User: The target is a phage protein, and the binder is a nanobody, each numbered sequentially along its chain.

Target: MKKYWVVEDHLGGGLYLMSENTSEKELEEVEDYCETCGDNDSIIGQFSNWKQLKKEMTDDEGWCPYSDEYLQSVFE

Starting binder: QLQLVESGGGLVQAGGSMRLSCAASGTVYFKLVGWHRQAPGKQRELVAKIYSRRTRYDDSVKGRFTISRDNTKNTVYLQMNSLKVEDTAVYYCAALISFRVKEYYWGQGTQVTVSS

Here is the predicted structure of the unmutated complex.
Amino acid sequence: MKKYWVVEDHLGGGLYLMSENTSEKELEEVEDYCETCGDNDSIIGQFSNWKQLKKEMTDDEGWCPYSDEYLQSVFE
Amino acid sequence: QLQLVESGGGLVQAGGSMRLSCAASGTVYFKLVGWHRQAPGKQRELVAKIYSRRTRYDDSVKGRFTISRDNTKNTVYLQMNSLKVEDTAVYYCAALISFRVKEYYWGQGTQVTVSS
Repeated sequence: MKKYWVVEDHLGGGLYLMSENTSEKELEEVEDYCETCGDNDSIIGQFSNWKQLKKEMTDDEGWCPYSDEYLQSVFE
Repeated sequence: QLQLVESGGGLVQAGGSMRLSCAASGTVYFKLVGWHRQAPGKQRELVAKIYSRRTRYDDSVKGRFTISRDNTKNTVYLQMNSLKVEDTAVYYCAALISFRVKEYYWGQGTQVTVSS
């Protein structure tokens, strides 16, 4: 089953996918700090489906910042 | 050394307002930050959380408290309005660097006392 890198965009607050085969150099550049923004994109991890992503993004109190519908749409 | 430092607590009259700050030391940037509180004789409870621009509030504080962040100062704020005596507690900030790095950090707490 294909895996994708899931990344959060610091400007729009949404999630996007990168290819499983994304180079280490490109991955390192994802988290380059934007001093004018005070933030950077954040690599969440590699996942094959929205349920794996949800499990990773659910905190100890059971809160996930994104809805199920949104997480499903990321993989569509 | 990573430390979270709360400030801004004190004594306030019911109906009043107060702003708490949670500043992170060092160069580490926390993505998930929250406020918890513990009243005497009670268990610690979640008050509010912020992840990126998304927030969650406990029902007891919704509409009265606002969590916000200033990433350029690596600081998270809790604005508390319409304070009630039952809001009296020690307030703790807690932070997670990211969902990928599951290492939690807790501050030492700041006392908030609401008098009637």

Expert: All structures and binding changes here are computed predictions, not measurements.

User: Does the swap K102E favour binding or disfavour it?

Expert: It is predicted to disfavour it, so the start remains the baseline. The binder's K102, in CDR3, forms a salt bridge with target E56 and a hydrogen bond to its backbone. The variant cannot be placed reliably, but a glutamate there would presumably meet repulsion from E56.

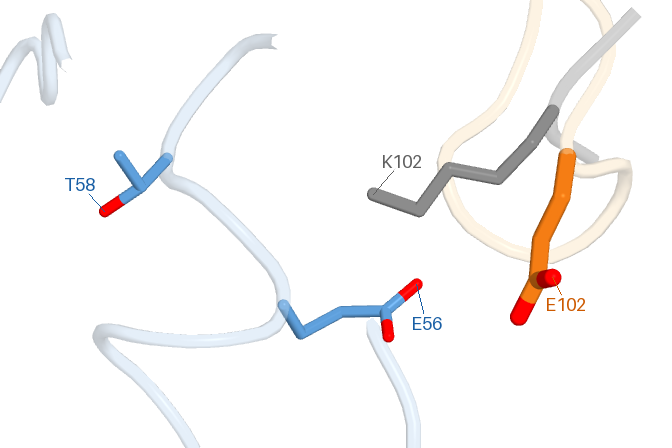
K102E near target E56 and T58, with the old side chain gray, the new one orange and target residues blue. Only one of the repeated predictions is pictured each time, with dashes for its possible hydrogen bonds; a bond that most other predictions lack is treated as absent in the text.

User: Were the binder to carry R54H, how would it fare against the baseline?

Expert: Likely better, and R54H joins the baseline. In CDR2, R54 rests against target P65 and Y66 and hydrogen-bonds to Y66. Histidine keeps both neighbours, adds target W63 and hydrogen-bonds to the P65 backbone. A compact ring may suit this patch of proline and aromatic rings better than a long, flexible chain.

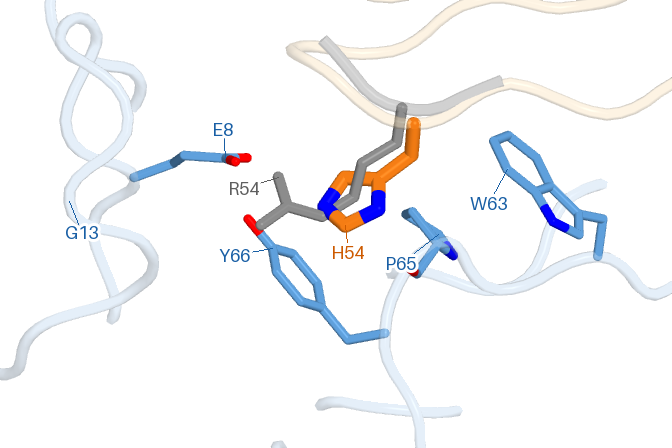
R54H beside target W63, P65 and Y66.

User: If we swap in R100F, does the binder hold onto the target any differently?

Expert: Yes, it is predicted to lose hold, so R100 stays. This CDR3 arginine lies against target strand residues I43 and I44. Phenylalanine might seem a natural partner for isoleucines, yet the variant has no dependable pose. The arginine's charge may matter on so acidic a target.

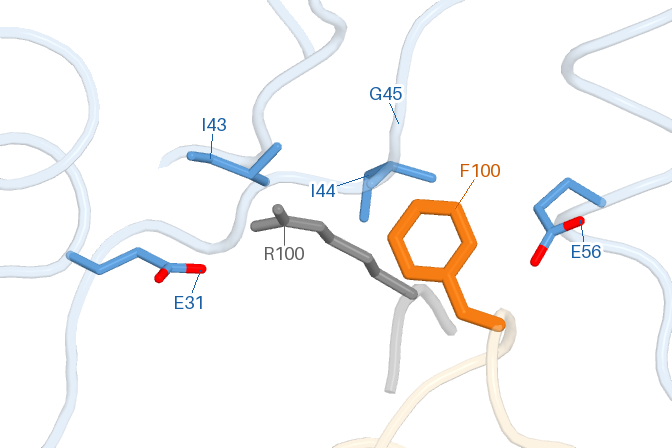
R100F with target E31, I43, I44 and E56.

User: Does K31Y/R56M favour binding or disfavour it?

Expert: It strongly disfavours it in the prediction, and neither swap is kept. In CDR1, K31 forms a salt bridge with target D39, hydrogen-bonds to the N40 backbone and touches S42. In CDR2, R56 leans on target W63. The variant's placement is uncertain. Losing the salt bridge is a plausible cost, but this trial cannot separate the swaps.

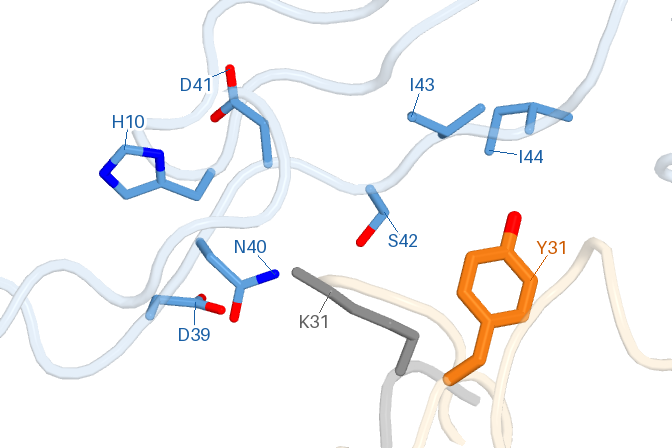
K31Y near target D39, N40 and S42.

User: How would a binder carrying K49F/S98K compare with the baseline?

Expert: Likely far worse, so the baseline stands. The binder's K49, in CDR2, pairs with both D59 and E61 of the target and lies against W63, while S98, in CDR3, only grazes target S42. No clear binding arrangement emerges for the variant. Phenylalanine cannot make those salt bridges, though S98K may also contribute.

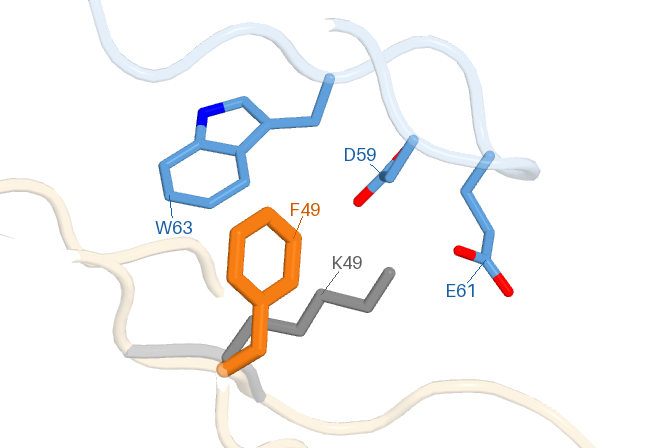
K49F laid onto the earlier design's pose, with target D59, E61 and W63.

User: With S52Y/R56N swapped in, does the binder hold on any differently?

Expert: Yes, it is predicted to hold on far better, and both CDR2 swaps enter the baseline. S52 hardly reaches target E8, whereas Y52 lies against E8, H10 and S42 and hydrogen-bonds to the backbone of N40 and S42. N56 keeps the arginine's contact with target W63. Elsewhere, binder K31 and H54 gain hydrogen bonds to target N40 and Y66, respectively. Tyrosine seems to fill space that serine leaves empty, although the gain belongs to the pair.

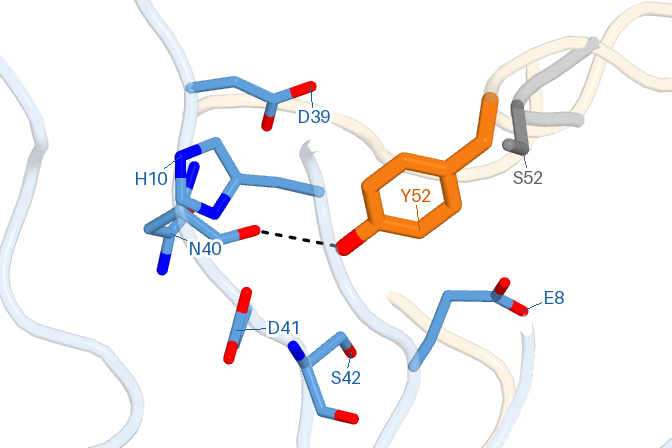
S52Y among target E8, H10, N40 and S42.

User: Is F99D favourable or unfavourable for binding?

Expert: Very unfavourable, as modelled, so F99 stays. This CDR3 ring sits against target M57 and P65, and with aspartate the binder finds no convincing position. A small, charged side chain probably makes a poor partner for those nonpolar residues, especially with target acids nearby.

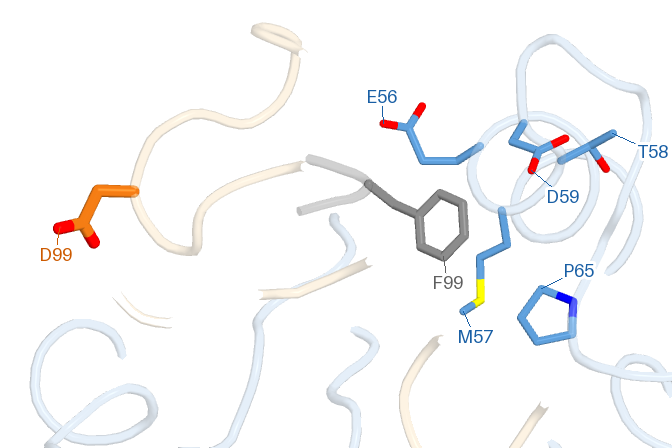
F99D laid onto the earlier design's pose, with target E56, M57, D59 and P65.

User: Were the binder to carry Y52A/F99P, how would it fare?

Expert: Likely far worse than the baseline, which is retained. The swaps remove two binder rings, one against target E8, H10 and S42, the other against M57 and P65. The new contacts are uncertain, but alanine lacks tyrosine's reach, and proline may distort CDR3 by restricting its backbone.

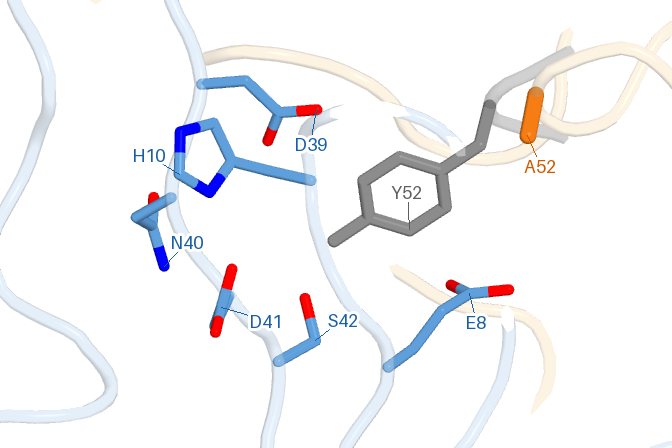
Y52A near target E8, H10, N40 and S42.

User: Does swapping in Y29R/R53Q change the binder's hold?

Expert: Yes, the predicted hold improves, and both swaps are carried forward. In CDR1, R29 keeps the tyrosine's contact with target Y33 and adds a hydrogen bond to it. In CDR2, R53 rests on target G12, which Q53 only brushes. The new bond may help, but neither swap is tested alone.

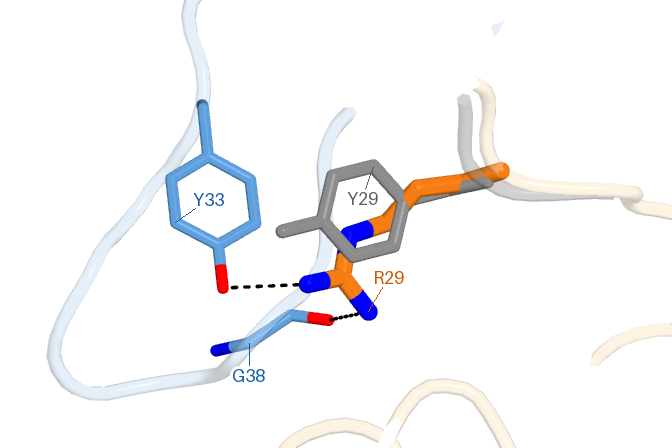
Y29R beside target Y33 and G38.

User: Does R29I/R100E favour binding or disfavour it?

Expert: It is expected to disfavour it heavily, so both arginines stay. I29 loses touch with target Y33, and E100 only skims I43, I44 and their neighbours on the target. Binder K31 and Y52 also lose their hydrogen bonds to target N40. Removing two positive charges and adding a negative one probably suits this acidic surface poorly.

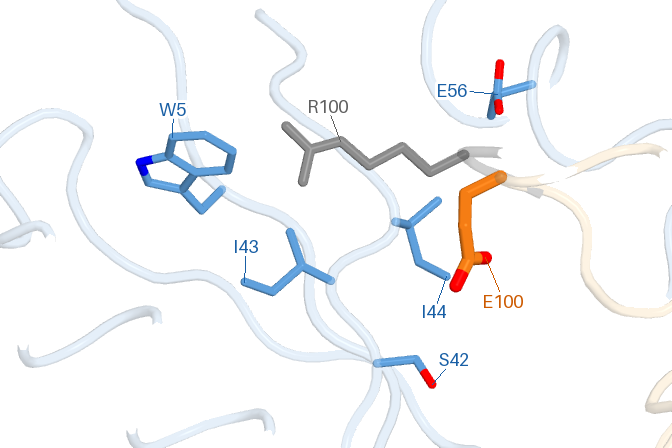
R100E with target S42, I43, I44 and E56.

User: How would Y51R/N56L fare relative to the baseline?

Expert: Likely far worse, and it is set aside. In CDR2, Y51 hydrogen-bonds to target E8 and nestles against E8, M57, W63 and P65. Arginine makes a salt bridge with E8 and still meets W63, but gives up M57 and P65. L56 touches target W63 as N56 does, while the binder's framework H36 loses its bond to target E61. New salt bridges apparently cannot make up for what the pair disturbs.

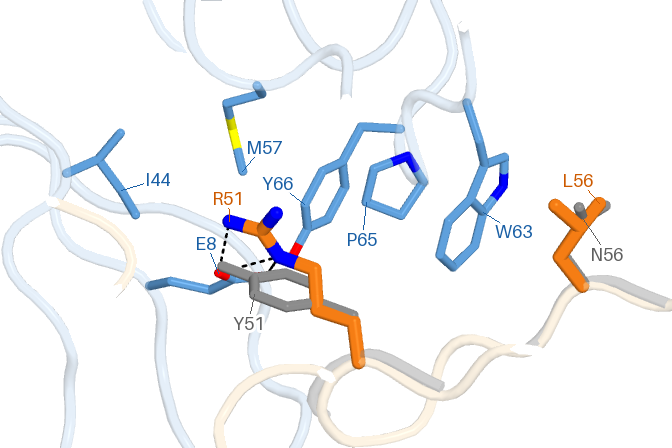
Y51R/N56L with target E8, M57, W63 and P65.

User: If we swap in Y51N alone, is the hold any different?

Expert: Yes, the computed hold is much weaker, so Y51 stays. The variant has no trustworthy pose. Asparagine can form hydrogen bonds, but is probably too short to span target E8, M57, W63 and P65. Together with the arginine variant, this suggests that the position needs the broad ring as well as a polar group.

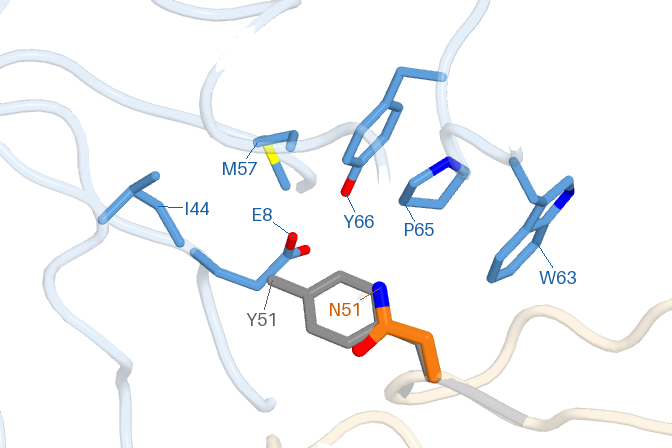
Y51N laid onto the earlier design's pose, with target E8, M57, W63 and P65.

User: Does Q53G/F99P help binding or hinder it?

Expert: It is predicted to hinder it greatly, and the baseline is unchanged. Binder Q53 has only a glancing contact with target G12 to lose, whereas F99 covers target M57 and P65. How the variant sits is unresolved. The missing ring fits the earlier losses at position 99, though glycine could also loosen CDR2.

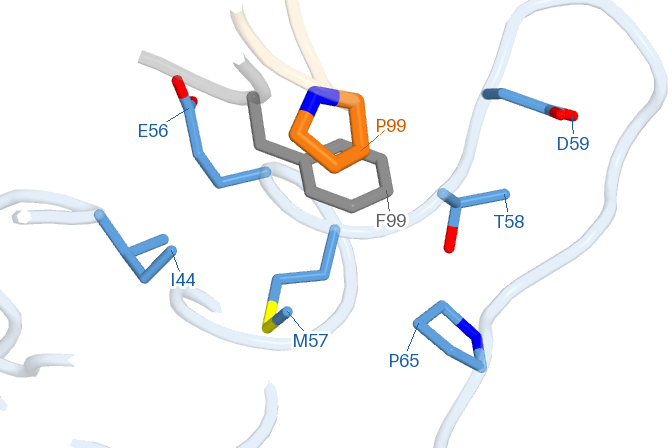
F99P laid onto the earlier design's pose, near target M57 and P65.

User: Were the binder to carry R100I, how would it compare?

Expert: Likely worse, so arginine is kept. Isoleucine still meets target I44 but no longer I43. Farther off, binder K31 trades its salt bridge with target D39 for one with E8, and binder R29 stops resting against target Y33. As with phenylalanine, a hydrophobic side chain seems insufficient here, and the swap appears to unsettle CDR1 too.

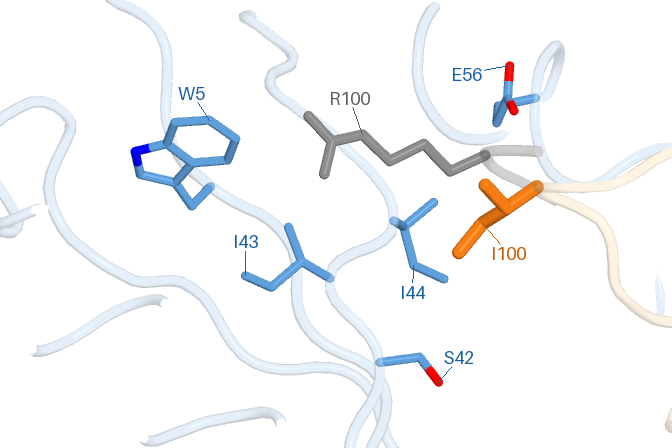
R100I beside target S42, I43 and I44.

User: Does the binder grip the target any differently with L32K/Y104F?

Expert: Yes, its modelled grip is far weaker, and both swaps are dropped. L32, in CDR1, lies against target W63, while lysine makes only faint contact with M57, D59 and W63. Y104, in CDR3, meets target D60, while phenylalanine finds no lasting partner. Binder R29, H36 and H54 also lose hydrogen bonds. Either swap could be responsible, but adding positive charge is evidently no guarantee of a gain.

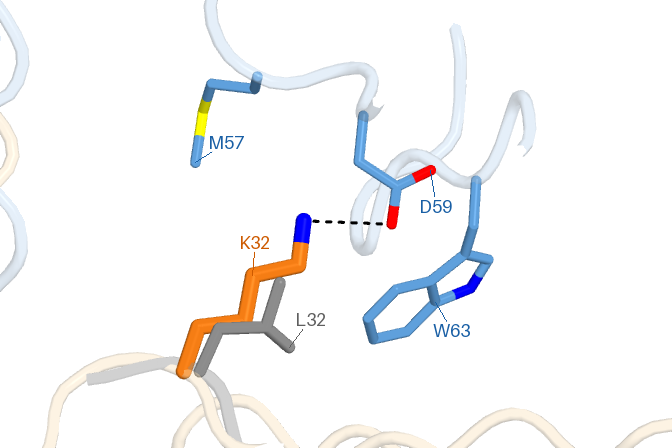
L32K near target M57, D59 and W63.

User: Does L32M/R100Y favour binding or disfavour it?

Expert: It sharply disfavours predicted binding, so the baseline stays. The local contacts do little to explain this: M32 still touches target W63, and Y100 leaves target I43 but keeps I44 and hydrogen-bonds to S42. The cost may lie elsewhere, since binder R29 loses target Y33 and binder K31 loses its salt bridge to target D39.

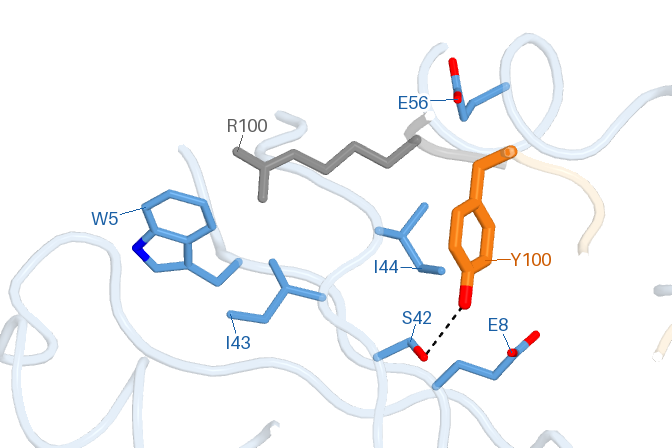
R100Y with target S42, I43 and I44.

User: How would the binder fare with K31N/F99M?

Expert: Likely far worse than the baseline, so neither is adopted. N31 hydrogen-bonds to target S42 but lacks the lysine's links to D39 and N40. Binder R29 takes up a salt bridge with target D39 while losing its bond to Y33. M99 reaches target M57 and P65 as the ring does, so the visible losses centre on CDR1, though methionine may also fit less well.

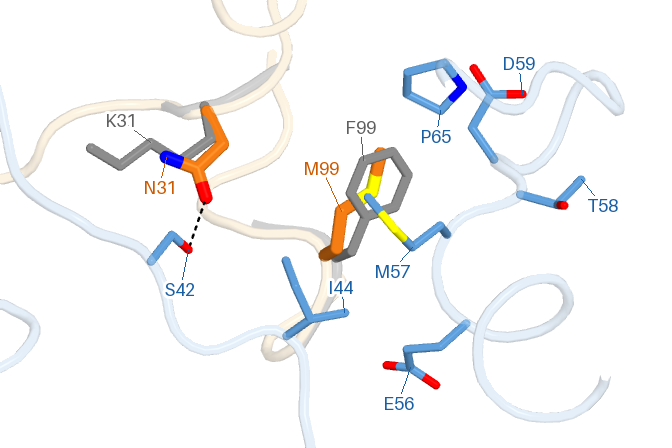
K31N/F99M with target S42, M57 and P65.

User: If we swap in Y52H, does the hold change?

Expert: Yes, the binder is predicted to lose hold, and Y52 stays. Histidine touches target E8 and hydrogen-bonds to it, but gives up H10, S42 and the N40 backbone. The smaller ring seems unable to span this site, which supports a role for tyrosine in the earlier gain from S52Y/R56N.

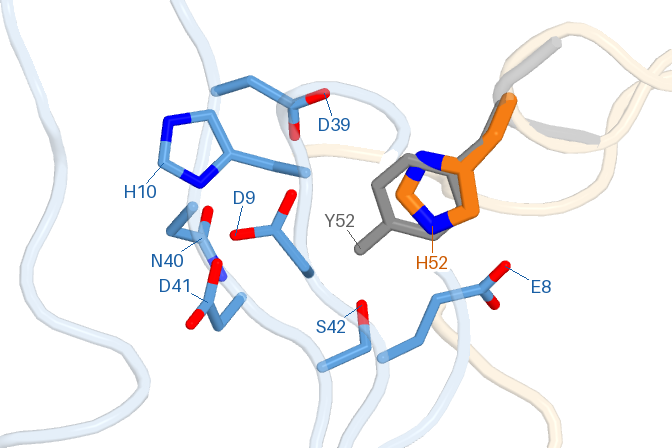
Y52H among target E8, H10, N40 and S42.

User: Is R100F/Y104N favourable or unfavourable for binding?

Expert: Strongly unfavourable, by prediction, and it is not kept. F100 leaves target I43 and settles against I44, E56 and M57, while N104 loses the tyrosine's contact with target D60. Binder R29 also parts from target Y33. R100F alone is unfavourable on an earlier baseline, so it probably contributes, but the share of Y104N is unclear.

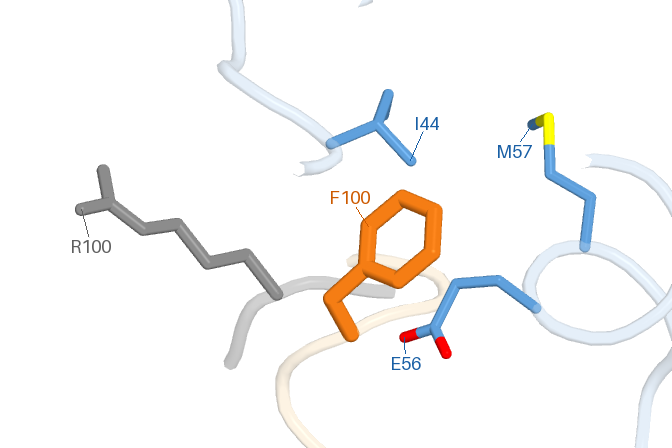
R100F with the old binder laid onto the new pose, near target I44, E56 and M57.

User: Which design ranks best overall?

Expert: The one carrying Y29R/S52Y/R53Q/R54H/R56N, which has a confidently modelled interface and is predicted to bind far better than the start.

Its sequence: QLQLVESGGGLVQAGGSMRLSCAASGTVRFKLVGWHRQAPGKQRELVAKIYYQHTNYDDSVKGRFTISRDNTKNTVYLQMNSLKVEDTAVYYCAALISFRVKEYYWGQGTQVTVSS

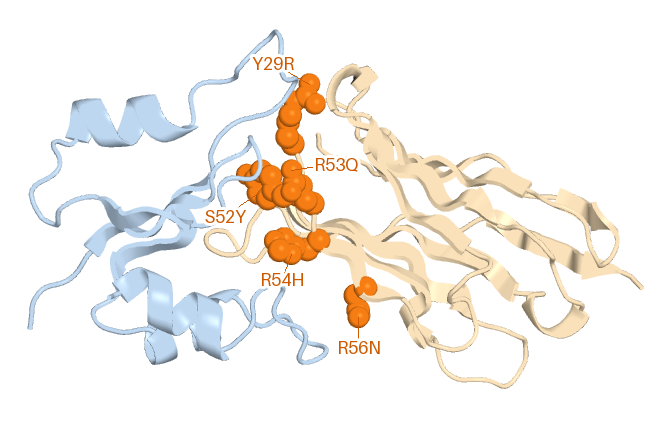
The whole final complex, with the target pale blue, the binder pale orange and side chains that differ from the start as orange spheres.

User: What does this target want from a binder?

Expert: The predictions favour well-placed rings flanked by positive charges. Single swaps support binder Y51 across target E8, M57, W63 and P65, binder Y52 reaching target H10, N40 and S42, binder H54 against target W63, P65 and Y66, and binder F99 on target M57 and P65. They also support R100 beside target I43 and I44, and K102 at target E56.

Paired swaps give less direct support to the binder's lysines, K31 facing target D39 and K49 facing target D59 and E61. The same caution applies to R29 at target Y33, L32 and N56 at target W63, and Y104 at target D60.

The predictions disfavour acidic side chains at binder positions 99, 100 and 102, smaller or non-aromatic replacements at 51, 52 and 99, and hydrophobic substitutes for R100. They also suggest judging a swap across the whole interface, since a new local contact can come with lost bonds in another loop.